How does a small helical protein get a grip on a surface that mixes grease with charge? The site considered here, on a DUF3788 family protein from the Terrabacteria group, sets aromatic and sulfur-containing side chains among arginines and lysines, mostly on loops. Covering the nonpolar groups releases water, but covering a charge without giving it a partner is costly.

The target's sequence is: MIEVQMVEKQFDFLKEKDKLFIIDFTKKLEELGYTYGGEIGSGFCWGRYMLIFRKTNVKSKNVTARIYMKEDGIVLRLFFNKVSKHAAYISGLPSYIKTVFTGDDGNCKHCRGDNCKFRKDYEIDGVGYEKCNRTTFEFRGPKREDIPDYKSCFRSFILGKRFFCARYRRRAVEWTPSEE

The starting design, a 71-residue minibinder, is: MKNYTIKDLKDAIRKYREAKRKVRKFVKSVKKNGGKFTKKDQRKLDYLKSGREDLEQFVHLVIVSLKEQAQ

Backbone model:
Amino acid sequence: MIEVQMVEKQFDFLKEKDKLFIIDFTKKLEELGYTYGGEIGSGFCWGRYMLIFRKTNVKSKNVTARIYMKEDGIVLRLFFNKVSKHAAYISGLPSYIKTVFTGDDGNCKHCRGDNCKFRKDYEIDGVGYEKCNRTTFEFRGPKREDIPDYKSCFRSFILGKRFFCARYRRRAVEWTPSEE
Amino acid sequence: MKNYTIKDLKDAIRKYREAKRKVRKFVKSVKKNGGKFTKKDQRKLDYLKSGREDLEQFVHLVIVSLKEQAQ
């Protein structure tokens, strides 16, 4: 269980608030059917350790979220899909979330020229963005009180489900999320 | 962009080489033991491959940082 792992000595470098975020976020994703699988491995170039979240009990390679554990804090990555399709929703998001789509973090640096397989393109409010899918959508120092917002974004973009809203009730019924 | 150093590039390349070796060794170990990838084996392979790709990308980002600092 994630709570038991967070008290192990190897994680003593994490602040208590960051451990509590990891615990709470992990539990919320498990409620949605996504898990880190009980194993916490190397963070490679992103930190000492990381958690990688995938759909429970399937062979799918689709990573849906990562948490990087660094000495100076944690980073949450959400692997957003179909960003252009959700432009109106993104325009209404809180600034700290909207900024991961429209700001400079994770922008493509053209480090591999014009034919990079990691480039992720999308448009929001008529403005085009070029992101690197290995570095984009990072939330540095995520807070526990913001978990409801991350969960909502996770359901909309990563699960491929439309948000249900009273004024959009009919449109939400007209489409079906992708099967896993 | 974060300002990286030549030492950061050397460290990134070393880590990338290690990540490549880990993928190769893991694939060989599974093949030596009968060749079938269990669900757990496939998850570990995917994890190692993802780390290798992250480090490859990171090396490129460090190179771009060094080039920009030289301008």

Every structure and binding effect described here is computed, not measured. Each design makes substitutions in the best binder so far and is compared with it.

How do isoleucine in place of Tyr47, arginine in place of Asp54 and serine in place of Glu56 alter the way the binder recognises the target? Predicted recognition worsens sharply, and no reliable pose emerges. Tyr47 had nestled against the target's Phe44, Met50 and Ile52, while the acids paired with its Arg66, Arg134 and Arg112. An arginine facing arginines probably repels them, though the substitutions cannot be judged separately.

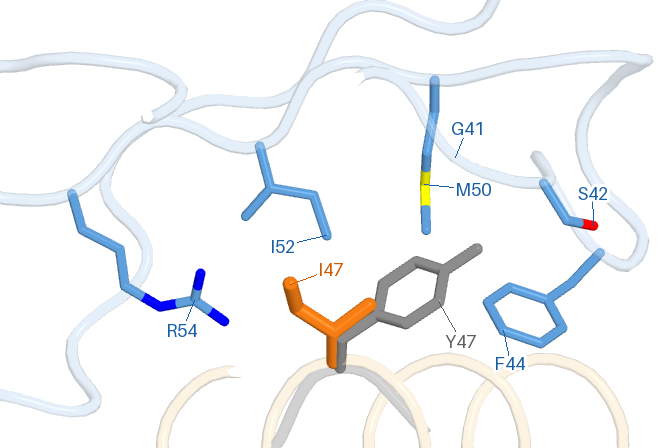
Isoleucine (orange) in place of Tyr47 (gray), laid onto the earlier pose, with target residues including Phe44, Met50 and Ile52 in blue. Here and below, any dashes link polar atoms that lie close in one sampled model; the text counts only contacts that most of the models share.

Would asparagine in place of Gly51 make the design bind any differently? No, predicted binding is essentially the same. Glycine only grazes the target's Phe44, whereas asparagine rests against it and hydrogen bonds to the target's Trp46. The pose also shifts, trading contacts elsewhere, so gains and losses may cancel. The starting design stays.

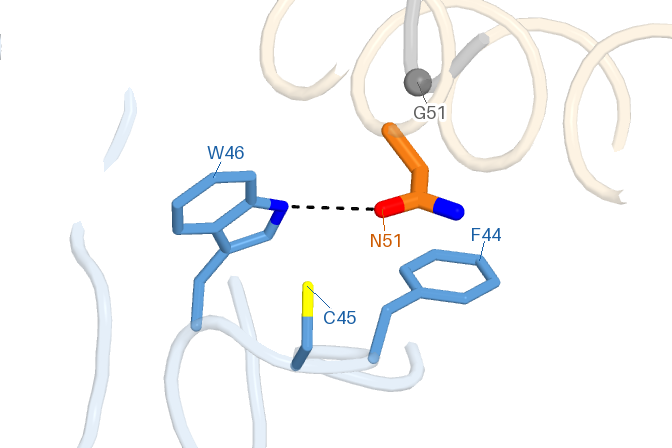
Asparagine in place of Gly51, beside the target's Phe44, Cys45 and Trp46.

Weaker or stronger: the binder with phenylalanine in place of Glu56 and asparagine in place of Val64? Much weaker, by prediction, with no dependable pose. Glu56 had formed a salt bridge with the target's Arg112, and Val64 had leaned on its Cys111. Losing either the charge pair or the nonpolar contact could be responsible.

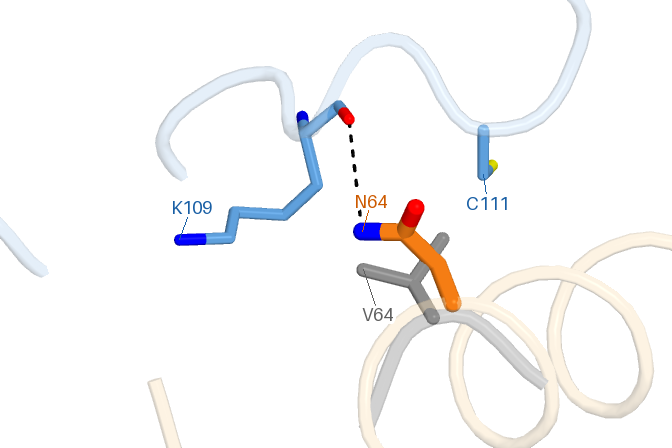
Asparagine in place of Val64, near the target's Lys109 and Cys111.

Does tryptophan in place of Arg43 improve complementarity at the interface? Yes, predicted binding improves. The arginine had no lasting contact, but tryptophan lies against the target's Thr35, Tyr36, Gly37 and Arg54 and hydrogen bonds to the backbone of that tyrosine. A broad, rigid ring with its own hydrogen bond donor seems well suited to this stretch of loop. This becomes the best design so far.

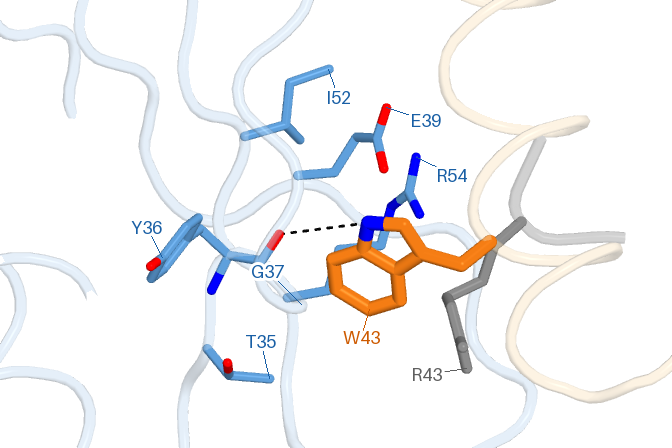
Tryptophan in place of Arg43, with the target's Thr35, Tyr36, Gly37 and Arg54.

Do phenylalanine in place of Ala19 and arginine in place of Leu61 help or hurt? They hurt badly in the prediction, leaving the pose uncertain. Ala19 had no regular contact with the target, while Leu61 sat against its Lys109 and Cys111. Positive charge beside a lysine may be unwelcome, or the bulky phenylalanine may disturb the binder's own fold.

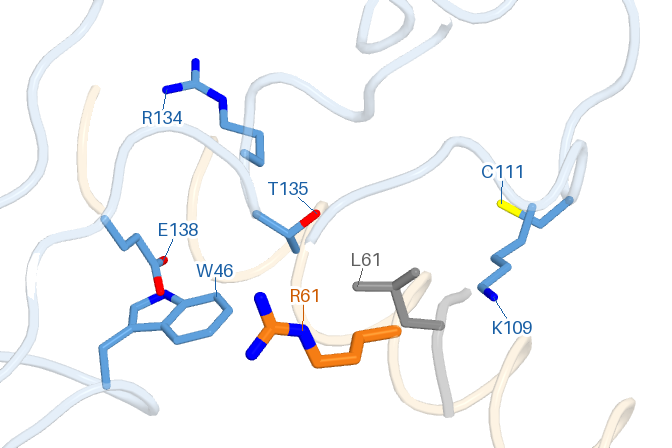
Arginine in place of Leu61, near the target's Lys109, Cys111 and Arg134.

How is binding affected by glutamate in place of Asp54 and methionine in place of Leu55? Negatively, the prediction says. Glutamate keeps aspartate's links to the target's Trp46 and Arg66 but loses the salt bridge to its Arg134. Methionine, like leucine, meets the target's Phe44 and Cys45. The longer acid may fit poorly between the arginines, although methionine could share the blame.

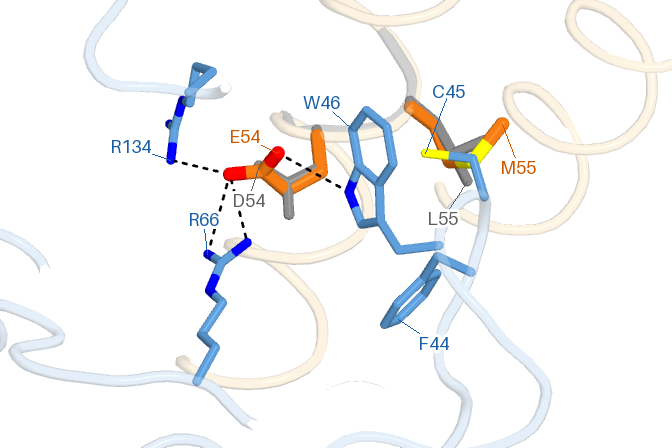
Glutamate and methionine in place of Asp54 and Leu55, with the target's Phe44, Trp46, Arg66 and Arg134.

How does phenylalanine in place of Tyr47 alter recognition of the target? Modelled recognition worsens. In the best design so far, tyrosine hydrogen bonds to the target's backbone at Gly41, Ser42 and Met50. Phenylalanine retains much of the packing but gives up those bonds and the contact with the target's Phe44. The hydroxyl apparently helps seat the ring in this design.

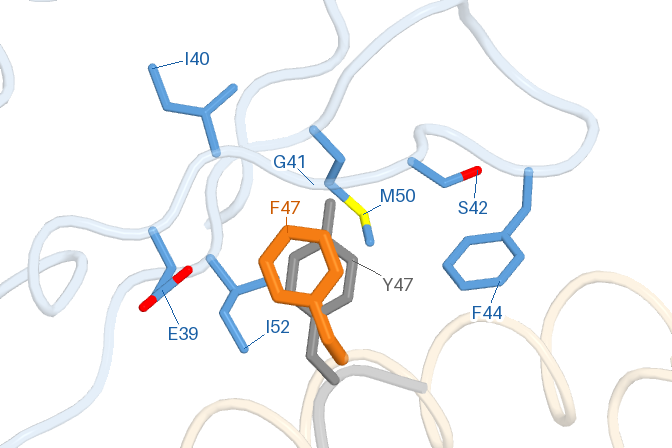
Phenylalanine in place of Tyr47, among the target's Gly41, Ser42, Phe44 and Met50.

Would tryptophan in place of Ser50, tyrosine in place of Gly51 and isoleucine in place of Leu61 change binding? Yes, it is predicted to be far weaker, and the binder cannot be placed with confidence. Ser50 had hydrogen bonded to the target's Arg66 and Arg134. Large rings replacing small neighbouring residues may crowd the interface, but no single cause is isolated.

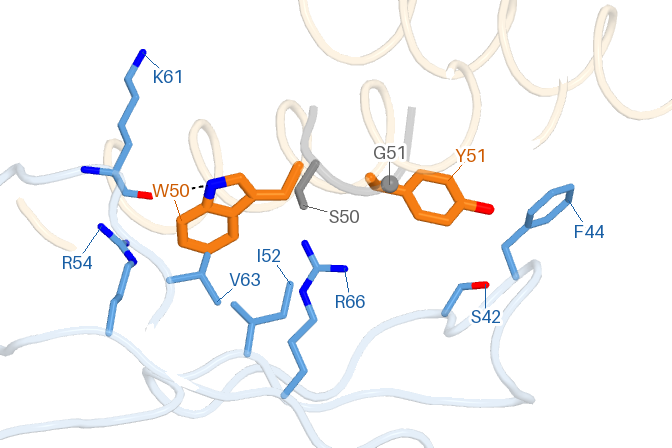
Tryptophan and tyrosine in place of Ser50 and Gly51, near the target's Phe44, Ile52 and Arg66.

Weaker or stronger: glutamine in place of Lys44, together with isoleucine in place of Val64? Weaker, as computed. Binder position 44 makes no consistent contact either way. Isoleucine meets the target's Lys109 where valine met its Cys111, and the binder's Gln57 loses a hydrogen bond to the target's Arg112. That rearrangement may account for the decline.

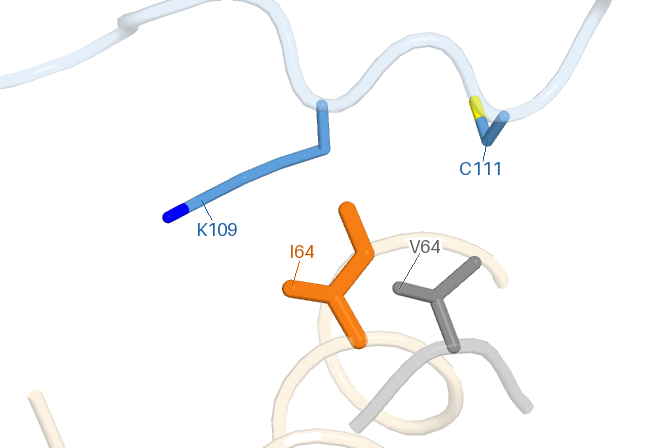
Isoleucine in place of Val64, beside the target's Lys109 and Cys111.

Do aspartate in place of Ser50, isoleucine in place of Gly51 and glutamine in place of Phe58 improve complementarity? No, predicted binding worsens. Isoleucine gains packing against the target's Phe44, Met50 and Ile52. However, aspartate loses serine's hydrogen bonds, and glutamine only brushes the target's Cys45, where phenylalanine had rested. The binder's Trp43 and Tyr47 also give up some bonding to the target's backbone, so the losses seem to outweigh the gains.

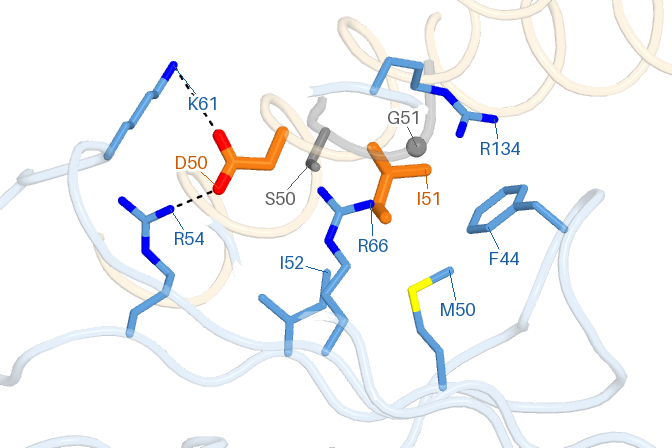
Aspartate and isoleucine in place of Ser50 and Gly51, with the target's Phe44, Met50, Ile52 and Arg66.

Do leucine in place of Glu18 and phenylalanine in place of both Tyr47 and Gln57 help or hurt? They help, according to the prediction. Phe57 exchanges glutamine's hydrogen bond to the target's Arg112 for broad contact with its Trp46, Cys111, Cys132, Arg134 and Thr135. Phe47 packs without tyrosine's hydrogen bonds, and Leu18 stays off the interface. Since Phe47 alone was harmful, burial of Phe57 is a plausible explanation, though it is not tested alone. All three substitutions carry forward.

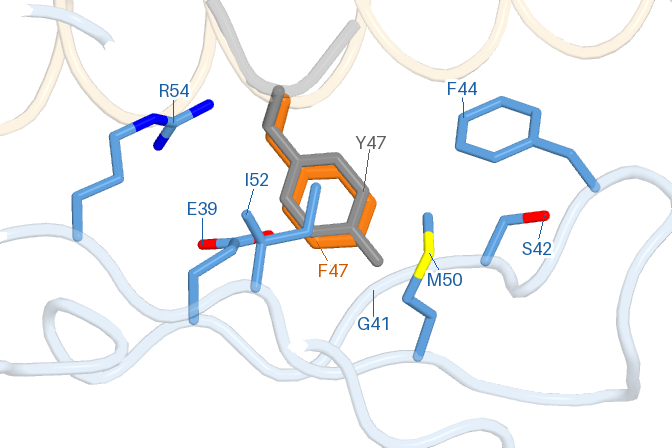
Phenylalanine in place of Tyr47, with the target's Glu39, Gly41, Phe44, Met50 and Ile52.

How is binding affected by tyrosine in place of Phe57? Negatively, in the modelled complex. The ring keeps most of its neighbours but loses the target's Cys111, and the binder's Asp46 slips off the target's Lys61. A hydroxyl needs room and a hydrogen bond partner, and this pocket may offer neither.

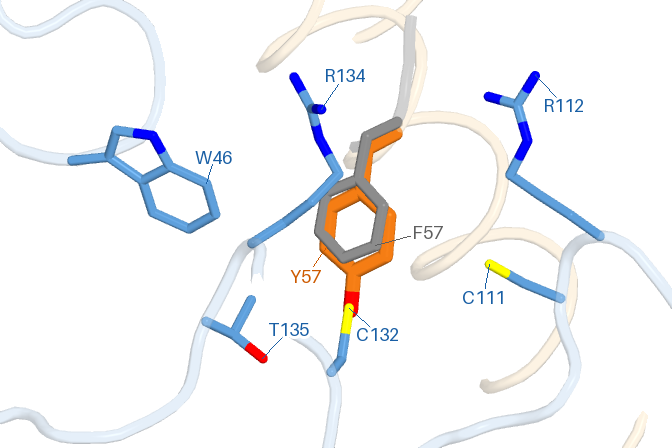
Tyrosine in place of Phe57, among the target's Trp46, Cys111, Cys132 and Arg134.

How does glycine in place of Asp54 alter recognition? Predicted recognition worsens. Aspartate's hydrogen bond to the target's Trp46 and its salt bridges to the target's Arg66 and Arg134 vanish. The pose shifts, and the binder's Leu55 leaves the target's Phe44 and Cys45. The aspartate appears to be an anchor, and flexible glycine may also loosen the helix.

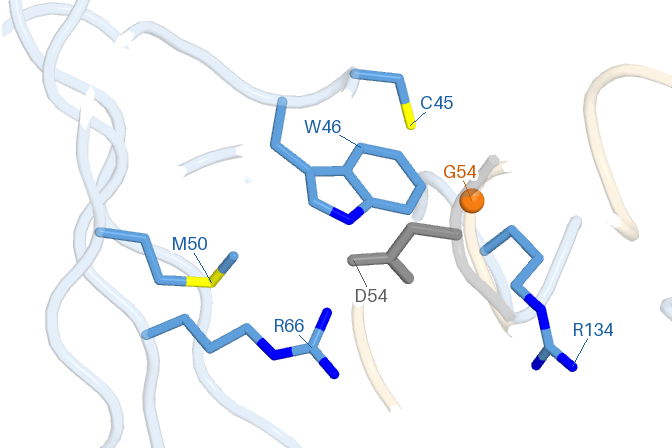
Glycine in place of Asp54, facing the target's Trp46, Arg66 and Arg134.

Would aspartate in place of Trp43, glutamine in place of Glu53 and arginine in place of Leu61 make the design bind differently? Yes, it is expected to bind far more weakly. Aspartate keeps none of tryptophan's contacts around the target's Tyr36. Gln53 adds a hydrogen bond to the target's Arg134, and Arg61 still touches its Lys109. The missing ring is the most visible loss, but the altered charges may matter too.

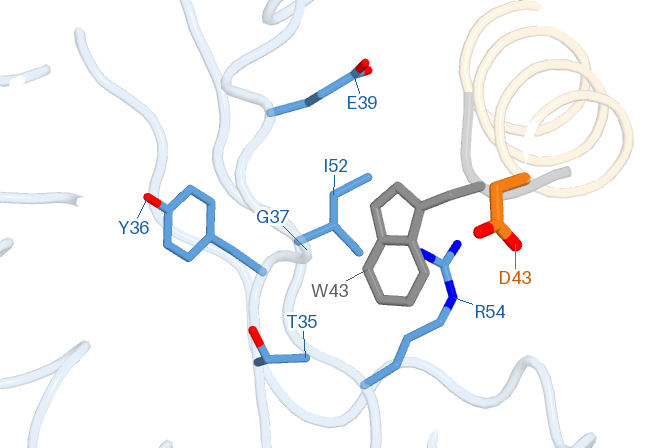
Aspartate in place of Trp43, near the target's Thr35, Tyr36, Gly37 and Arg54.

Weaker or stronger: the binder with aspartate in place of Trp43 and glutamine in place of Phe57? Far weaker in the prediction, with no trustworthy pose. These rings had covered separate patches, around the target's Tyr36 and Trp46 respectively. Replacing both with smaller polar groups probably leaves too little packing to hold the helix in position.

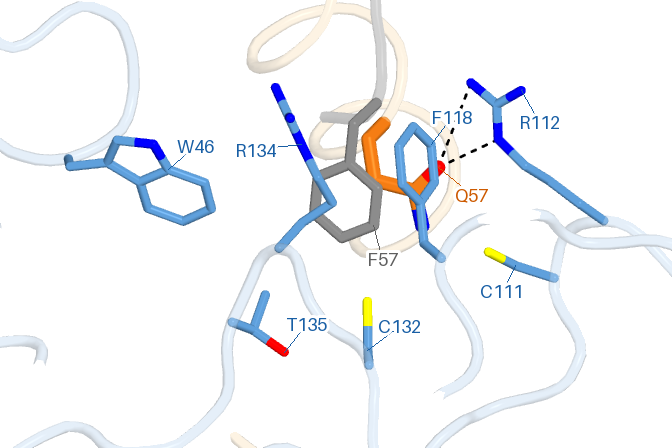
Glutamine in place of Phe57, with the target's Trp46, Cys111, Phe118 and Arg134.

Do lysine in place of Asn3 and glutamate in place of Ser50 improve complementarity? Yes, computed binding improves. Serine only skims the target in the best design so far, whereas glutamate forms salt bridges with its Arg66 and Arg134 and lies along its Ile52 and Val63. The binder's Phe57 also picks up the target's Phe118. Glutamate may supply reach that the earlier aspartate lacked, although Lys3, which like asparagine makes no stable contact, cannot be ruled out. Both substitutions are kept.

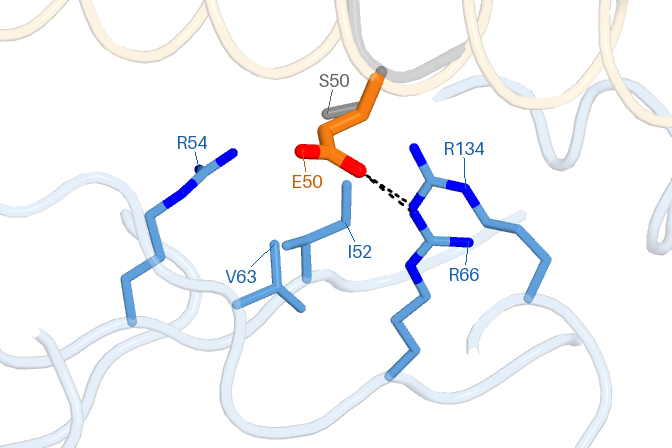
Glutamate in place of Ser50, with the target's Ile52, Val63, Arg66 and Arg134.

Does asparagine in place of Gly51 help or hurt in this new setting? It hurts predicted binding greatly. Asparagine again presses on the target's Phe44, but without the earlier hydrogen bond to its Trp46. The binder's Trp43 loses its bond to the backbone of the target's Tyr36, and the binder's Leu61 leaves the target's Lys109. These changes only partly explain so large a drop, but the result shows how a once neutral substitution can depend on its surroundings.

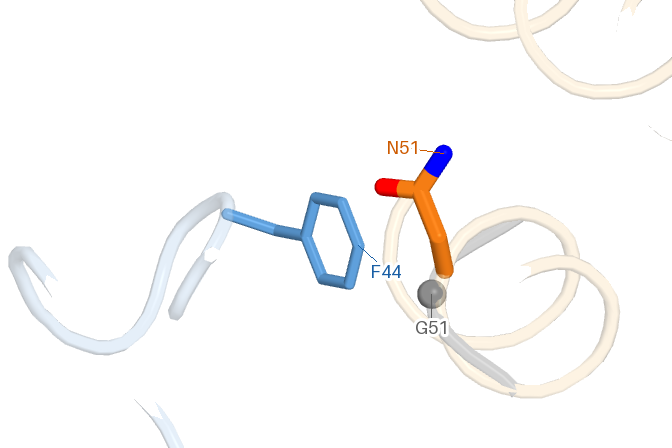
Asparagine in place of Gly51, beside the target's Phe44.

The best design overall therefore carries Lys3, Leu18, Trp43, Phe47, Glu50 and Phe57. It is predicted to bind far better than the starting design, and its interface is modelled with confidence.

Its sequence is: MKKYTIKDLKDAIRKYRLAKRKVRKFVKSVKKNGGKFTKKDQWKLDFLKEGREDLEFFVHLVIVSLKEQAQ

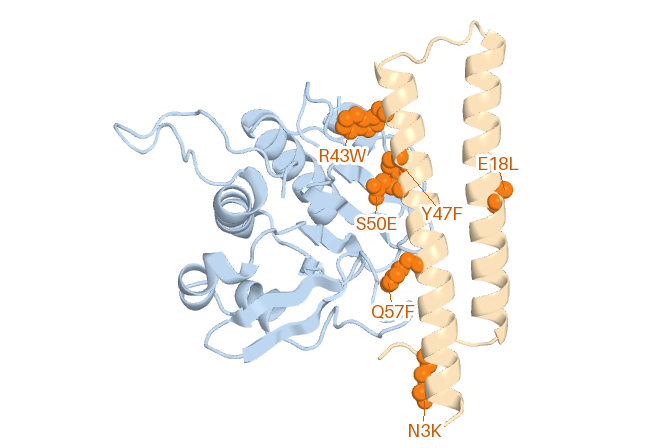
The final complex, with the target in pale blue, the binder in pale orange and side chains that differ from the start as orange spheres.

What, then, does this target want? The predictions favor a helix with acids at the centre of its binding face and aromatic rings on either side. On the binder, a long glutamate at 50 and a short aspartate at 54 both reach the target's Arg66 and Arg134. Tryptophan at 43 covers the loop around the target's Tyr36, and phenylalanine at 57 suits the pocket by its Trp46 better than tyrosine does. Binder position 47 takes an aromatic ring, with tyrosine preferred in the only direct comparison, even though the final design has phenylalanine.

The predictions also favor keeping the binder's Gly51, its Glu56 opposite the target's Arg112, and its nonpolar Leu55, Phe58, Leu61 and Val64, though of these only the glycine is ever changed alone. They argue against replacing the rings with small polar groups, lengthening or removing the acid at 54, crowding positions 50 and 51, and bringing positive charge up to this already basic surface.